# Reading the interface between a minibinder and a DinB-like protein

The starting design is a 71-residue helical minibinder that rests against a largely hydrophobic surface of its target, a bacterial DinB-like domain-containing protein. Nothing here comes from measurement: every structure and every effect on binding is a prediction.

Target sequence: MKIASEKLIQDLVERTRININQVKKFNSLSVEILNQKPGSEKWSILECIEHLNLYGDFYIPEISRSIGKSKTESNATFKSGFLGNYFAKTMLPKEKLNKMKTFKDKNPIGSSLDKTTLQRFLTQQVQLLDLLEKAKMVDLNKTKTAISISKWIKLKLGDTFRVVIYHNDRHMVQANKILQ

Starting binder: NKEKEKKREEELIKILAKVWDTDEEDIKEMVKEVKEDLSNKSIKQILKALLEIGIDINGNEEFAKLIKELQ

Predicted starting complex, target first:
């Protein structure tokens, strides 16, 4: 996948703002509704959001560090890496993701959750918007980040943003379906 | 022993293609891409890392035992 870096950042900002607005709507619901599970092995709304918070706990500092230490200049074009594009595409909802495992340190089941979970997400999304703005000043292709599931494999910054934000979209869709 | 090691790598590439549900050429592209960042790692180490990630993503239990043997 090849795209103008500015267009990619604009798309990711828009997706993040949509998710912020959705979580603000969740804030008007009772804690009881937010914790209601649609089935014994399925997540509540708060569990979906807490799962995203646990991913943000890893990626927000990692993205910030990678941008801060980057010695690259802005590049008008982003070209997705093969592996990064594979990860980003599999985060969007469909059948192959039914078998994707949730790591134990990212599994929200067993937590006692309340509306501070929503606040934590909103704080993280504001930080993510700030990082997207700062990312305009570096090369999205040459700036690399670690990934949460491997100490050795790195992704292009543009792909890391895609993975994180498409993953946010995925579980936001899941959370919204609970209300339907 | 280069022939033995090359045959093991080819076999592992075939397993990876099944785990990732993709072609062997795609696995070779993943290895090439990762090697640009991990030039101090052997191809075997890179293939093992890709196998672990692929099993984590796709949940293929029949290959999970292979990971233990490769570590």
């Amino acid at each position: 996948m090849k795209i103008a870096s500015e267009k990619l950042i604009q798309d990711l900002v828009e997706r993040t703002r949509i998710n912020i607005n959705q979580v603000k709507k969740f804030n008007s619901l009772s804690v009881e509704i937010l914790n209601q599970k649609p089935g014994s092995e399925k997540w509540s709304i708060l569990e979906c959001i807490e799962h995203l918070n646990l991913y943000g706990d890893f990626y927000i500092p990692e993205i910030s560090r990678s941008i801060g230490k980057s010695k690259t200049e802005s590049n008008a074009t982003f070209k997705s890496g093969f592996l990064g594009n594979y990860f980003a595409k599999t985060m969007l909802p469909k059948e192959k993701l039914n078998k994707m495992k949730t790591f134990k340190d990212k599994n929200p089941i067993g937590s006692s959750l309340d509306k501070t979970t929503l606040q934590r997400f909103l704080t993280q999304q504001v930080q993510l918007l700030d990082l997207l703005e700062k990312a305009k000043m570096v090369d999205l292709n040459k700036t690399k980040t670690a990934i949460s599931i491997s100490k050795w494999i790195k992704l292009k910054l543009g792909d890391t943003f895609r993975v994180v934000i498409y993953h946010n979209d995925r579980h936001m869709v899941q959370a919204n379906k609970i209300l339907q | 022993n280069k022939e033995k090691e090359k045959k093991r790598e080819e076999e592992l590439i075939k397993i990876l293609a099944k785990v990732w549900d993709t072609d062997e050429e795609d696995i070779k592209e993943m290895v090439k891409e990762v090697k640009e960042d991990l030039s101090n790692k052997s191809i075997k180490q890179i293939l093992k890392a890709l196998l672990e990630i692929g099993i984590d993503i796709n949940g293929n239990e029949e290959f999970a035992k292979l990971i233990k043997e490769l570590q």

The binder's Trp20 and Met30 meet a target helix carrying Phe82, Leu83 and Tyr86, and its Glu33 hydrogen-bonds to the backbone there. Binder Leu38, Lys41 and Ala49 gather around target Trp152, while Ile53 reaches Phe87 and Ile153. Binder Asp37 forms a salt bridge with target Lys144.

Throughout, residues numbered up to 71 are the binder's, and higher numbers are the target's. Each candidate is made from the current lead, initially the starting design, and compared with it.

## Helix 2 and the loop that follows

Q: What does L38N do in the loop after helix 2?

A: Computed binding goes up, and this candidate becomes the current lead. Asn38 touches target Trp152 as Leu38 did, while binder Ile46 replaces Gln45 against that ring. A small polar amide may suit a loop better than leucine, though the contacts do not settle the reason.

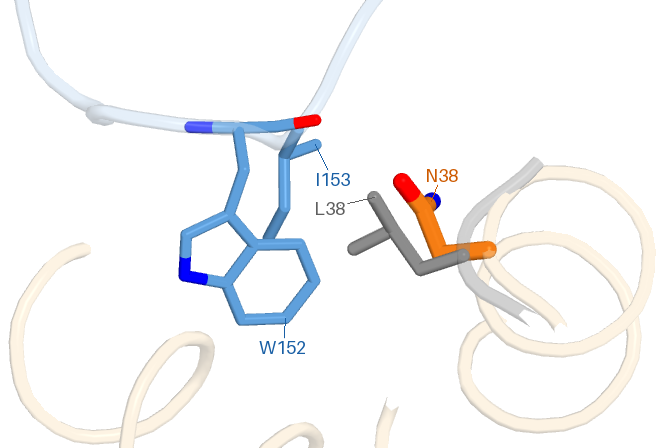
L38N beside target Trp152 and Ile153, with the old side chain gray, the new one orange and target residues blue. Each close-up shows one of several predicted models, with close polar atoms joined by dashes; the text counts only contacts that most of the models share.

Q: How does the charge reversal E33K fare in helix 2?

A: It is strongly disfavored by the calculation, with no reliable pose. Glu33 hydrogen-bonds to the backbone of target Phe82 and Leu83 at the start of a helix, where free NH groups welcome a carboxylate. Lysine cannot accept such bonds, which probably explains the loss.

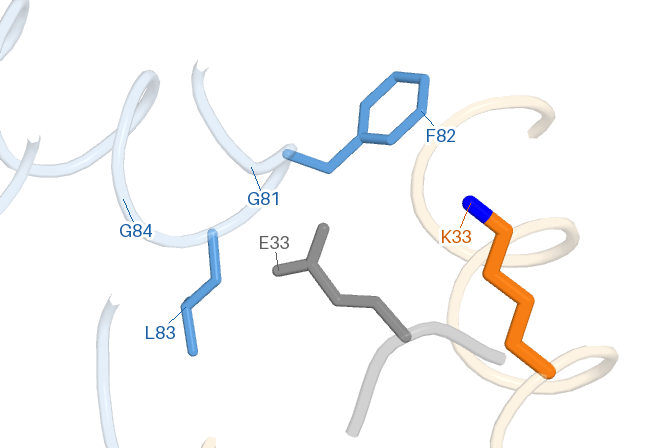
E33K laid onto the earlier pose, near target Gly81, Phe82, Leu83 and Gly84.

Q: What follows from N38D, back in the loop?

A: The predicted loss is large, and the binder's placement becomes uncertain. Aspartate has nearly the shape of asparagine but adds a charge. Since both leucine and asparagine are accommodated beside target Trp152, this spot seems to prefer a neutral side chain.

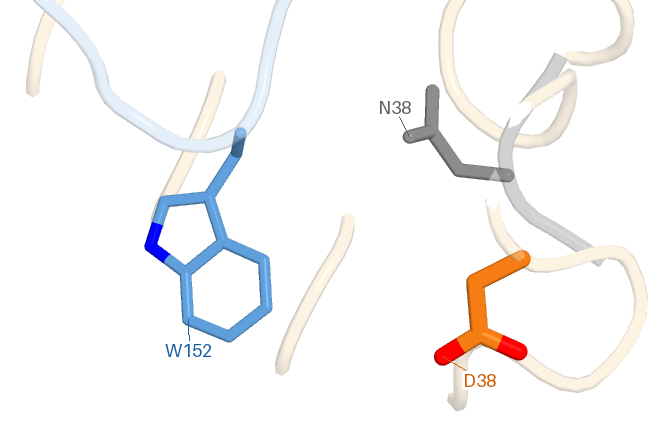
N38D next to target Trp152.

## The face toward Phe82 and Leu83

Q: What happens with M30W+L50Q, in helices 2 and 3?

A: This is expected to be a much weaker binder, and no trustworthy pose emerges. Met30 and Leu50 both cover target Leu83, with Met30 also reaching Phe82 and Tyr86. Tryptophan may crowd the patch and glutamine may be too polar, but their effects cannot be separated.

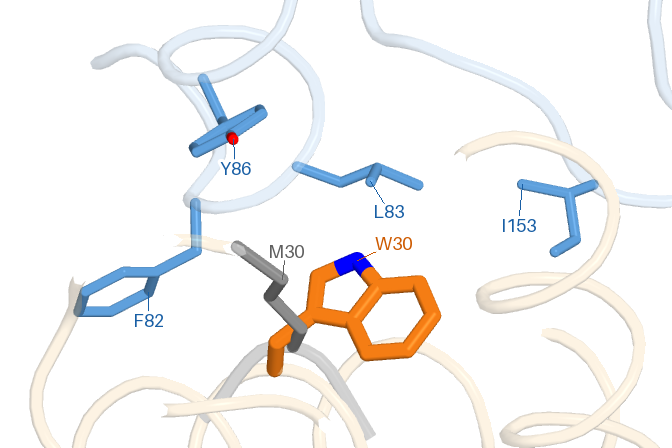
M30W laid onto the earlier pose, among target Phe82, Leu83, Tyr86 and Ile153.

Q: Does shortening a helix 2 side chain with E29D matter?

A: Computed binding is essentially unchanged, so the current lead stays. The pose moves, yet Asp29 still lies against target Phe82. The extra reach of glutamate appears unnecessary.

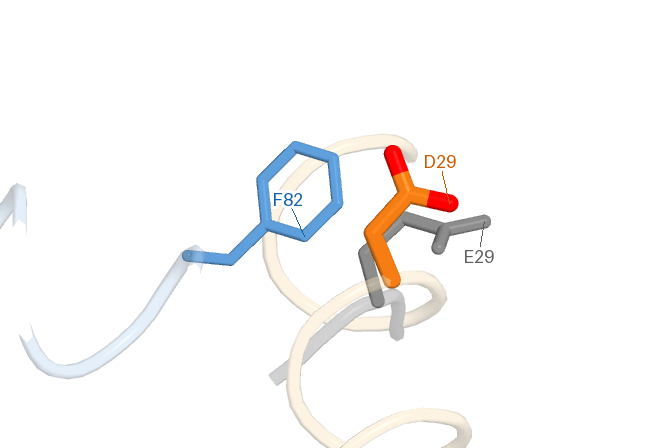
E29D beside target Phe82.

Q: And D26A+E29D, both in helix 2?

A: The calculation again finds little difference, and neither substitution is kept. Asp26 only grazes target Phe82, and Ala26 has no lasting target contact. Asp29 stays on the ring as the pose shifts, suggesting that Asp26 contributes little.

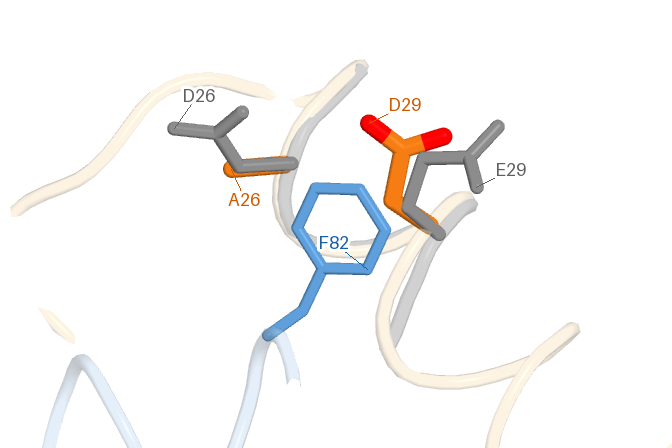
D26A+E29D near target Phe82.

Q: What does L50E do in helix 3?

A: Computed binding falls sharply, and the complex cannot be placed with confidence. Leu50 offers a hydrocarbon surface to target Leu83. Glutamate probably buries a charge there, and may also disturb the binder's own core.

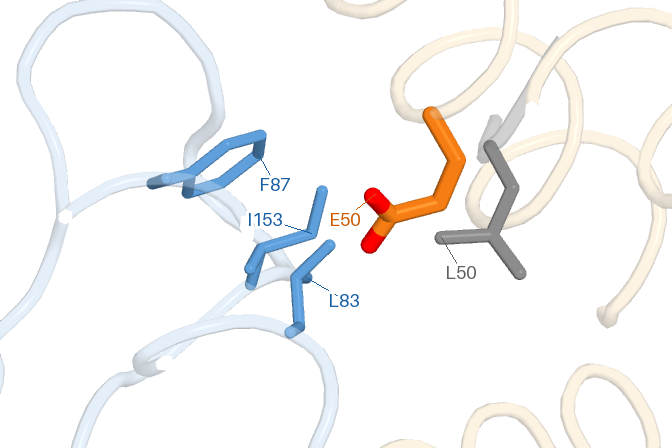
L50E with target Leu83, Phe87 and Ile153.

Q: How does the uncharged substitution E33M compare?

A: It is computed to be highly unfavorable, leaving no dependable pose. Methionine has a similar length to glutamate but cannot reproduce its hydrogen bonds to the target backbone. Together with the lysine result, this suggests that position 33 depends on its carboxylate.

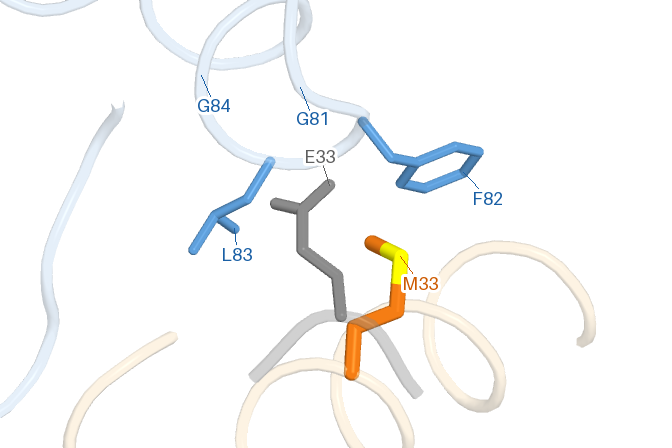
E33M near target Gly81, Phe82, Leu83 and Gly84.

## Between Trp152 and the aromatic helix

Q: What comes of K41F, in the loop before helix 3?

A: The result is a predicted loss. Phe41 touches target Trp152 as lysine did, but the pose changes. Binder Trp20, Thr22 and Ile27 move onto Phe82, while Trp20 loses its hydrogen bond to the Tyr86 backbone and Met30 leaves Tyr86. Pairing aromatic rings at one end may disturb the fit at the other.

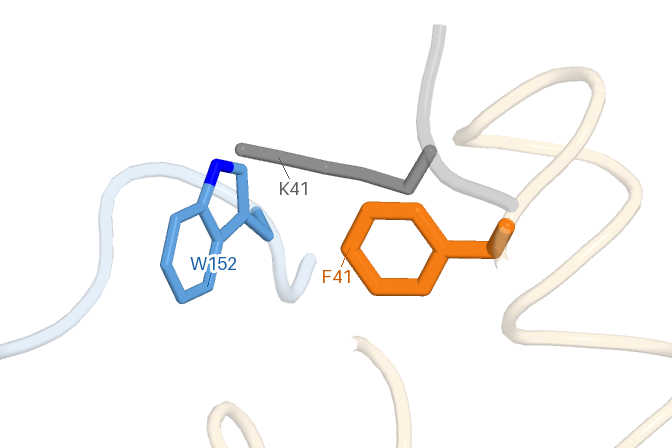
K41F beside target Trp152, with the old binder laid onto the new pose.

Q: How does I46F+D56M fare in helix 3?

A: Computed binding goes down. Phe46 meets target Ile153, whereas Ile46 met Trp152, and Met56 keeps the contact Asp56 made with Phe103. Binder Val34 loses Ile153 and Asn38 loses Trp152, although Gln45 regains it. The larger ring may displace its neighbors, but neither substitution is tested alone.

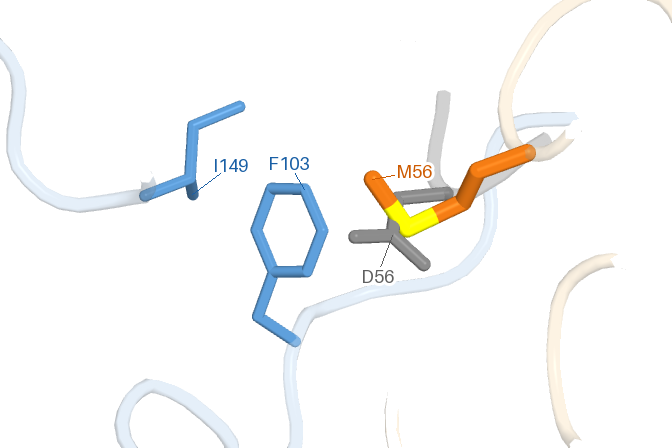
D56M with target Phe103 and Ile149.

Q: What is the effect of M30Q in helix 2?

A: It is disfavored by the calculation. In a shifted pose, Gln30 hydrogen-bonds to the backbone of target Phe82 and Leu83, and binder Glu33 gains a salt bridge with Lys156. However, position 30 no longer covers the Phe82 and Tyr86 rings, and Trp20 loses its hydrogen bond. The new polar contacts apparently do not repay the lost fit.

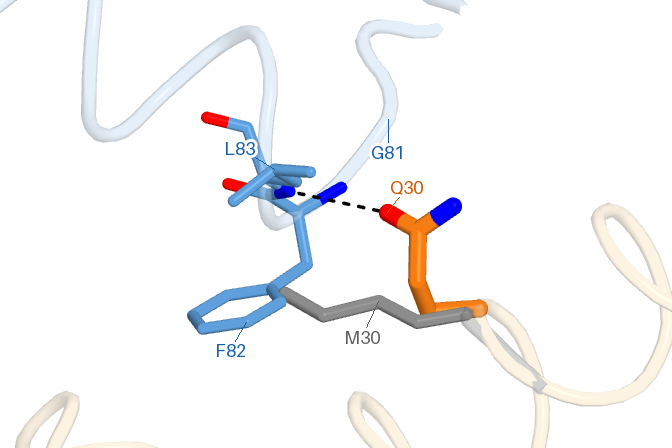
M30Q near target Gly81, Phe82 and Leu83, with the old binder laid onto the new pose.

Q: What about T22V+A49I, in the first loop and helix 3?

A: The pair gives a predicted gain and is carried forward as the current lead. Val22 reaches target Tyr86, where Thr22 had no consistent contact. Ile49 keeps Trp152 but not Ile153, and Asn38 trades side-chain packing for a hydrogen bond to the Trp152 backbone. Met30 leaves Tyr86, and Ile46 leaves Trp152. More hydrocarbon beside the aromatic rings plausibly helps, but the credit cannot be divided.

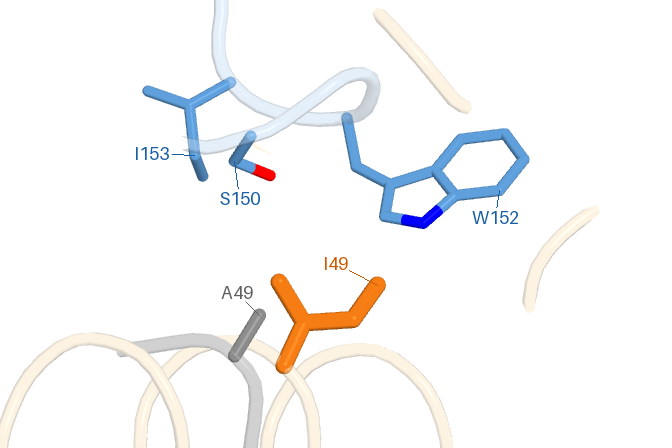
A49I with target Ser150, Trp152 and Ile153.

## Helix 3 and its neighbors

Q: What does D26N+I53D do across helices 2 and 3?

A: A steep loss is predicted, with no credible pose. Ile53 lies against target Ser150 and Ile153, where aspartate would replace hydrocarbon with charge. That seems the likelier cause, since position 26 tolerated alanine, though this candidate does not isolate it.

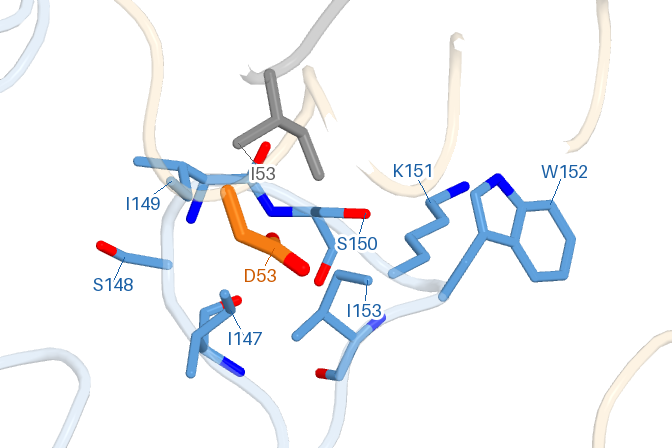
I53D laid onto the earlier pose, beside the target stretch from Ile147 to Ile153.

Q: How does E29G+I57K, in the same helices, compare?

A: Computed binding holds about level, and the current lead is retained. Gly29 only brushes target Phe82, and Lys57 lies along Tyr86 instead of Phe87 and Ile149. Met30 regains Tyr86 while Val34 loses Ile153. Both positions may be forgiving, or their effects may offset each other.

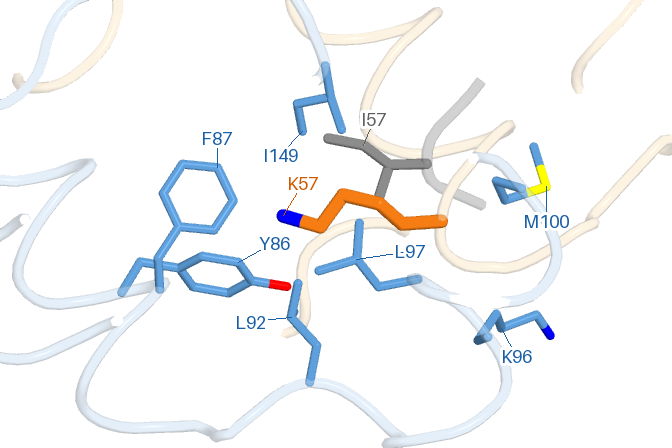
I57K among target Tyr86, Phe87, Leu92, Lys96, Leu97, Met100 and Ile149.

## Across the binding face

Q: What happens with W20R+K41I, in helix 1 and the loop before helix 3?

A: This candidate is expected to be a weaker binder. Arg20 hydrogen-bonds to target Tyr86 but lacks tryptophan's broad contact with Leu83, Tyr86 and Phe87. Ile41 stays against Trp152, yet the pose shifts and the Asp37 salt bridge breaks. Losing the large ring is a plausible cause, though position 41 may share the blame.

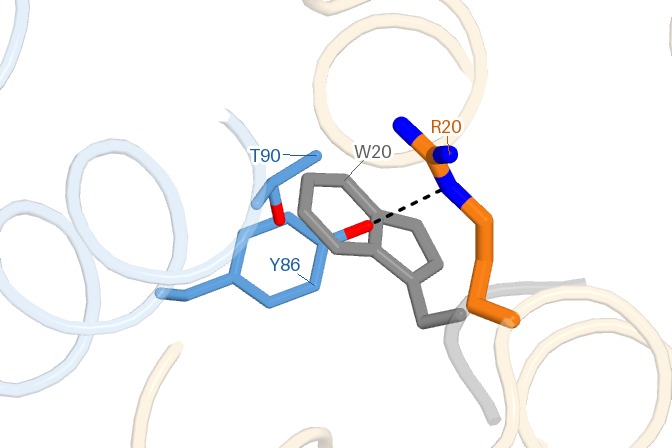
W20R near target Tyr86 and Thr90, with the old binder laid onto the new pose.

Q: What does D37P do at the end of helix 2?

A: Computed binding drops heavily, and the pose is left in doubt. Proline cannot form the salt bridge that Asp37 makes with target Lys144. It also lacks a backbone NH and may distort the helix, so either effect could be responsible.

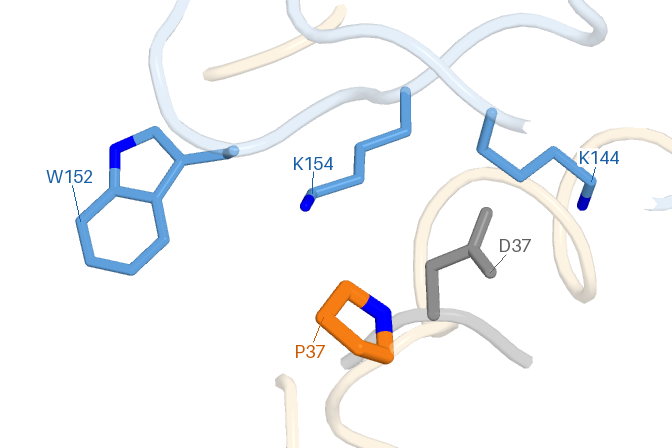
D37P with target Lys144, Trp152 and Lys154.

Q: How does D26V fare earlier in that helix?

A: It is computed to be favorable and becomes the current lead. Val26 has only a glancing contact with target Phe82, less than Asp26 had, while Met30 returns to Tyr86. The benefit may be indirect. Charge removal alone is a doubtful explanation, because D26A+E29D made no difference in an earlier lead.

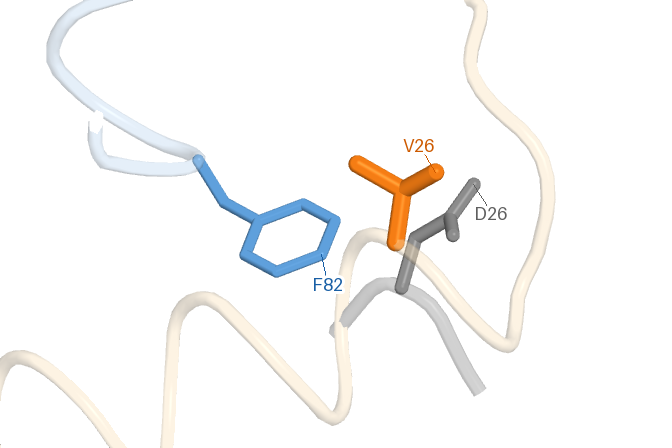
D26V beside target Phe82.

Q: What comes of I53V+E69L, in helices 3 and 4?

A: There is no clear predicted change, so the pair is not adopted. Val53 keeps target Ile153 but loses Ser150, and Val34 leaves Ile153 as Asp37 adds packing against Lys144. Position 69 has no persistent target contact in either form. A smaller hydrophobic residue seems acceptable at 53.

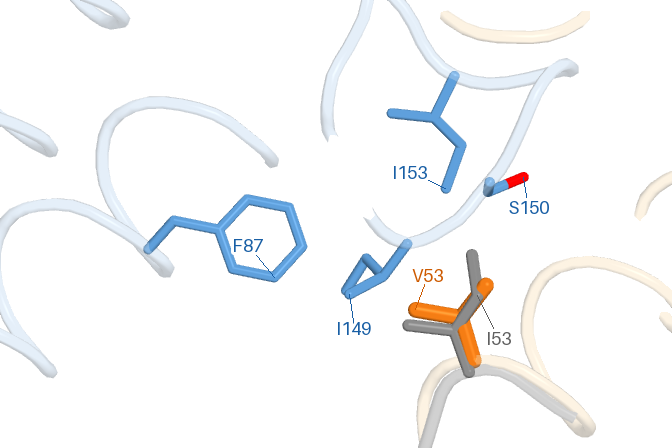
I53V with target Phe87, Ile149, Ser150 and Ile153.

## What this target asks of a binder

The best design overall carries T22V+D26V+L38N+A49I. It is expected to be a much stronger binder than the start, and its interface is modelled with confidence.

Final binder: NKEKEKKREEELIKILAKVWDVDEEVIKEMVKEVKEDNSNKSIKQILKILLEIGIDINGNEEFAKLIKELQ

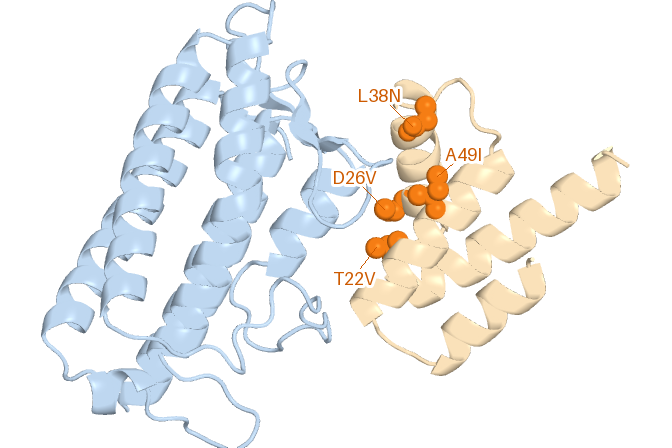
The final complex, with the target pale blue, the binder pale orange and side chains that differ from the start as orange spheres.

The predictions favor hydrophobic cover for the target's Phe82, Leu83, Tyr86 and Phe87, supplied chiefly by binder Trp20 and Met30, with Val22 beside Tyr86. Around target Trp152 and Ile153, they favor aliphatic residues such as Val34, Ile49 and isoleucine or valine at 53. They also favor keeping Leu50, and valine at 26, although neither is a steady contact in the final model.

The favored polar residues have specific partners: Glu33 with the Phe82 and Leu83 backbone, Asp37 with Lys144, and neutral Asn38 with the Trp152 backbone. Position 29 appears to allow more freedom.

The calculations argue against lysine or methionine at 33, an acid at 38 or 50 and probably 53, glutamine at 30, proline at 37 and phenylalanine at 41. Candidates with larger aromatics at 30 or 46 also fare poorly, though only as parts of pairs. Overall, the predictions favor modest hydrophobic additions that leave the backbone hydrogen bonds and the salt bridge in place.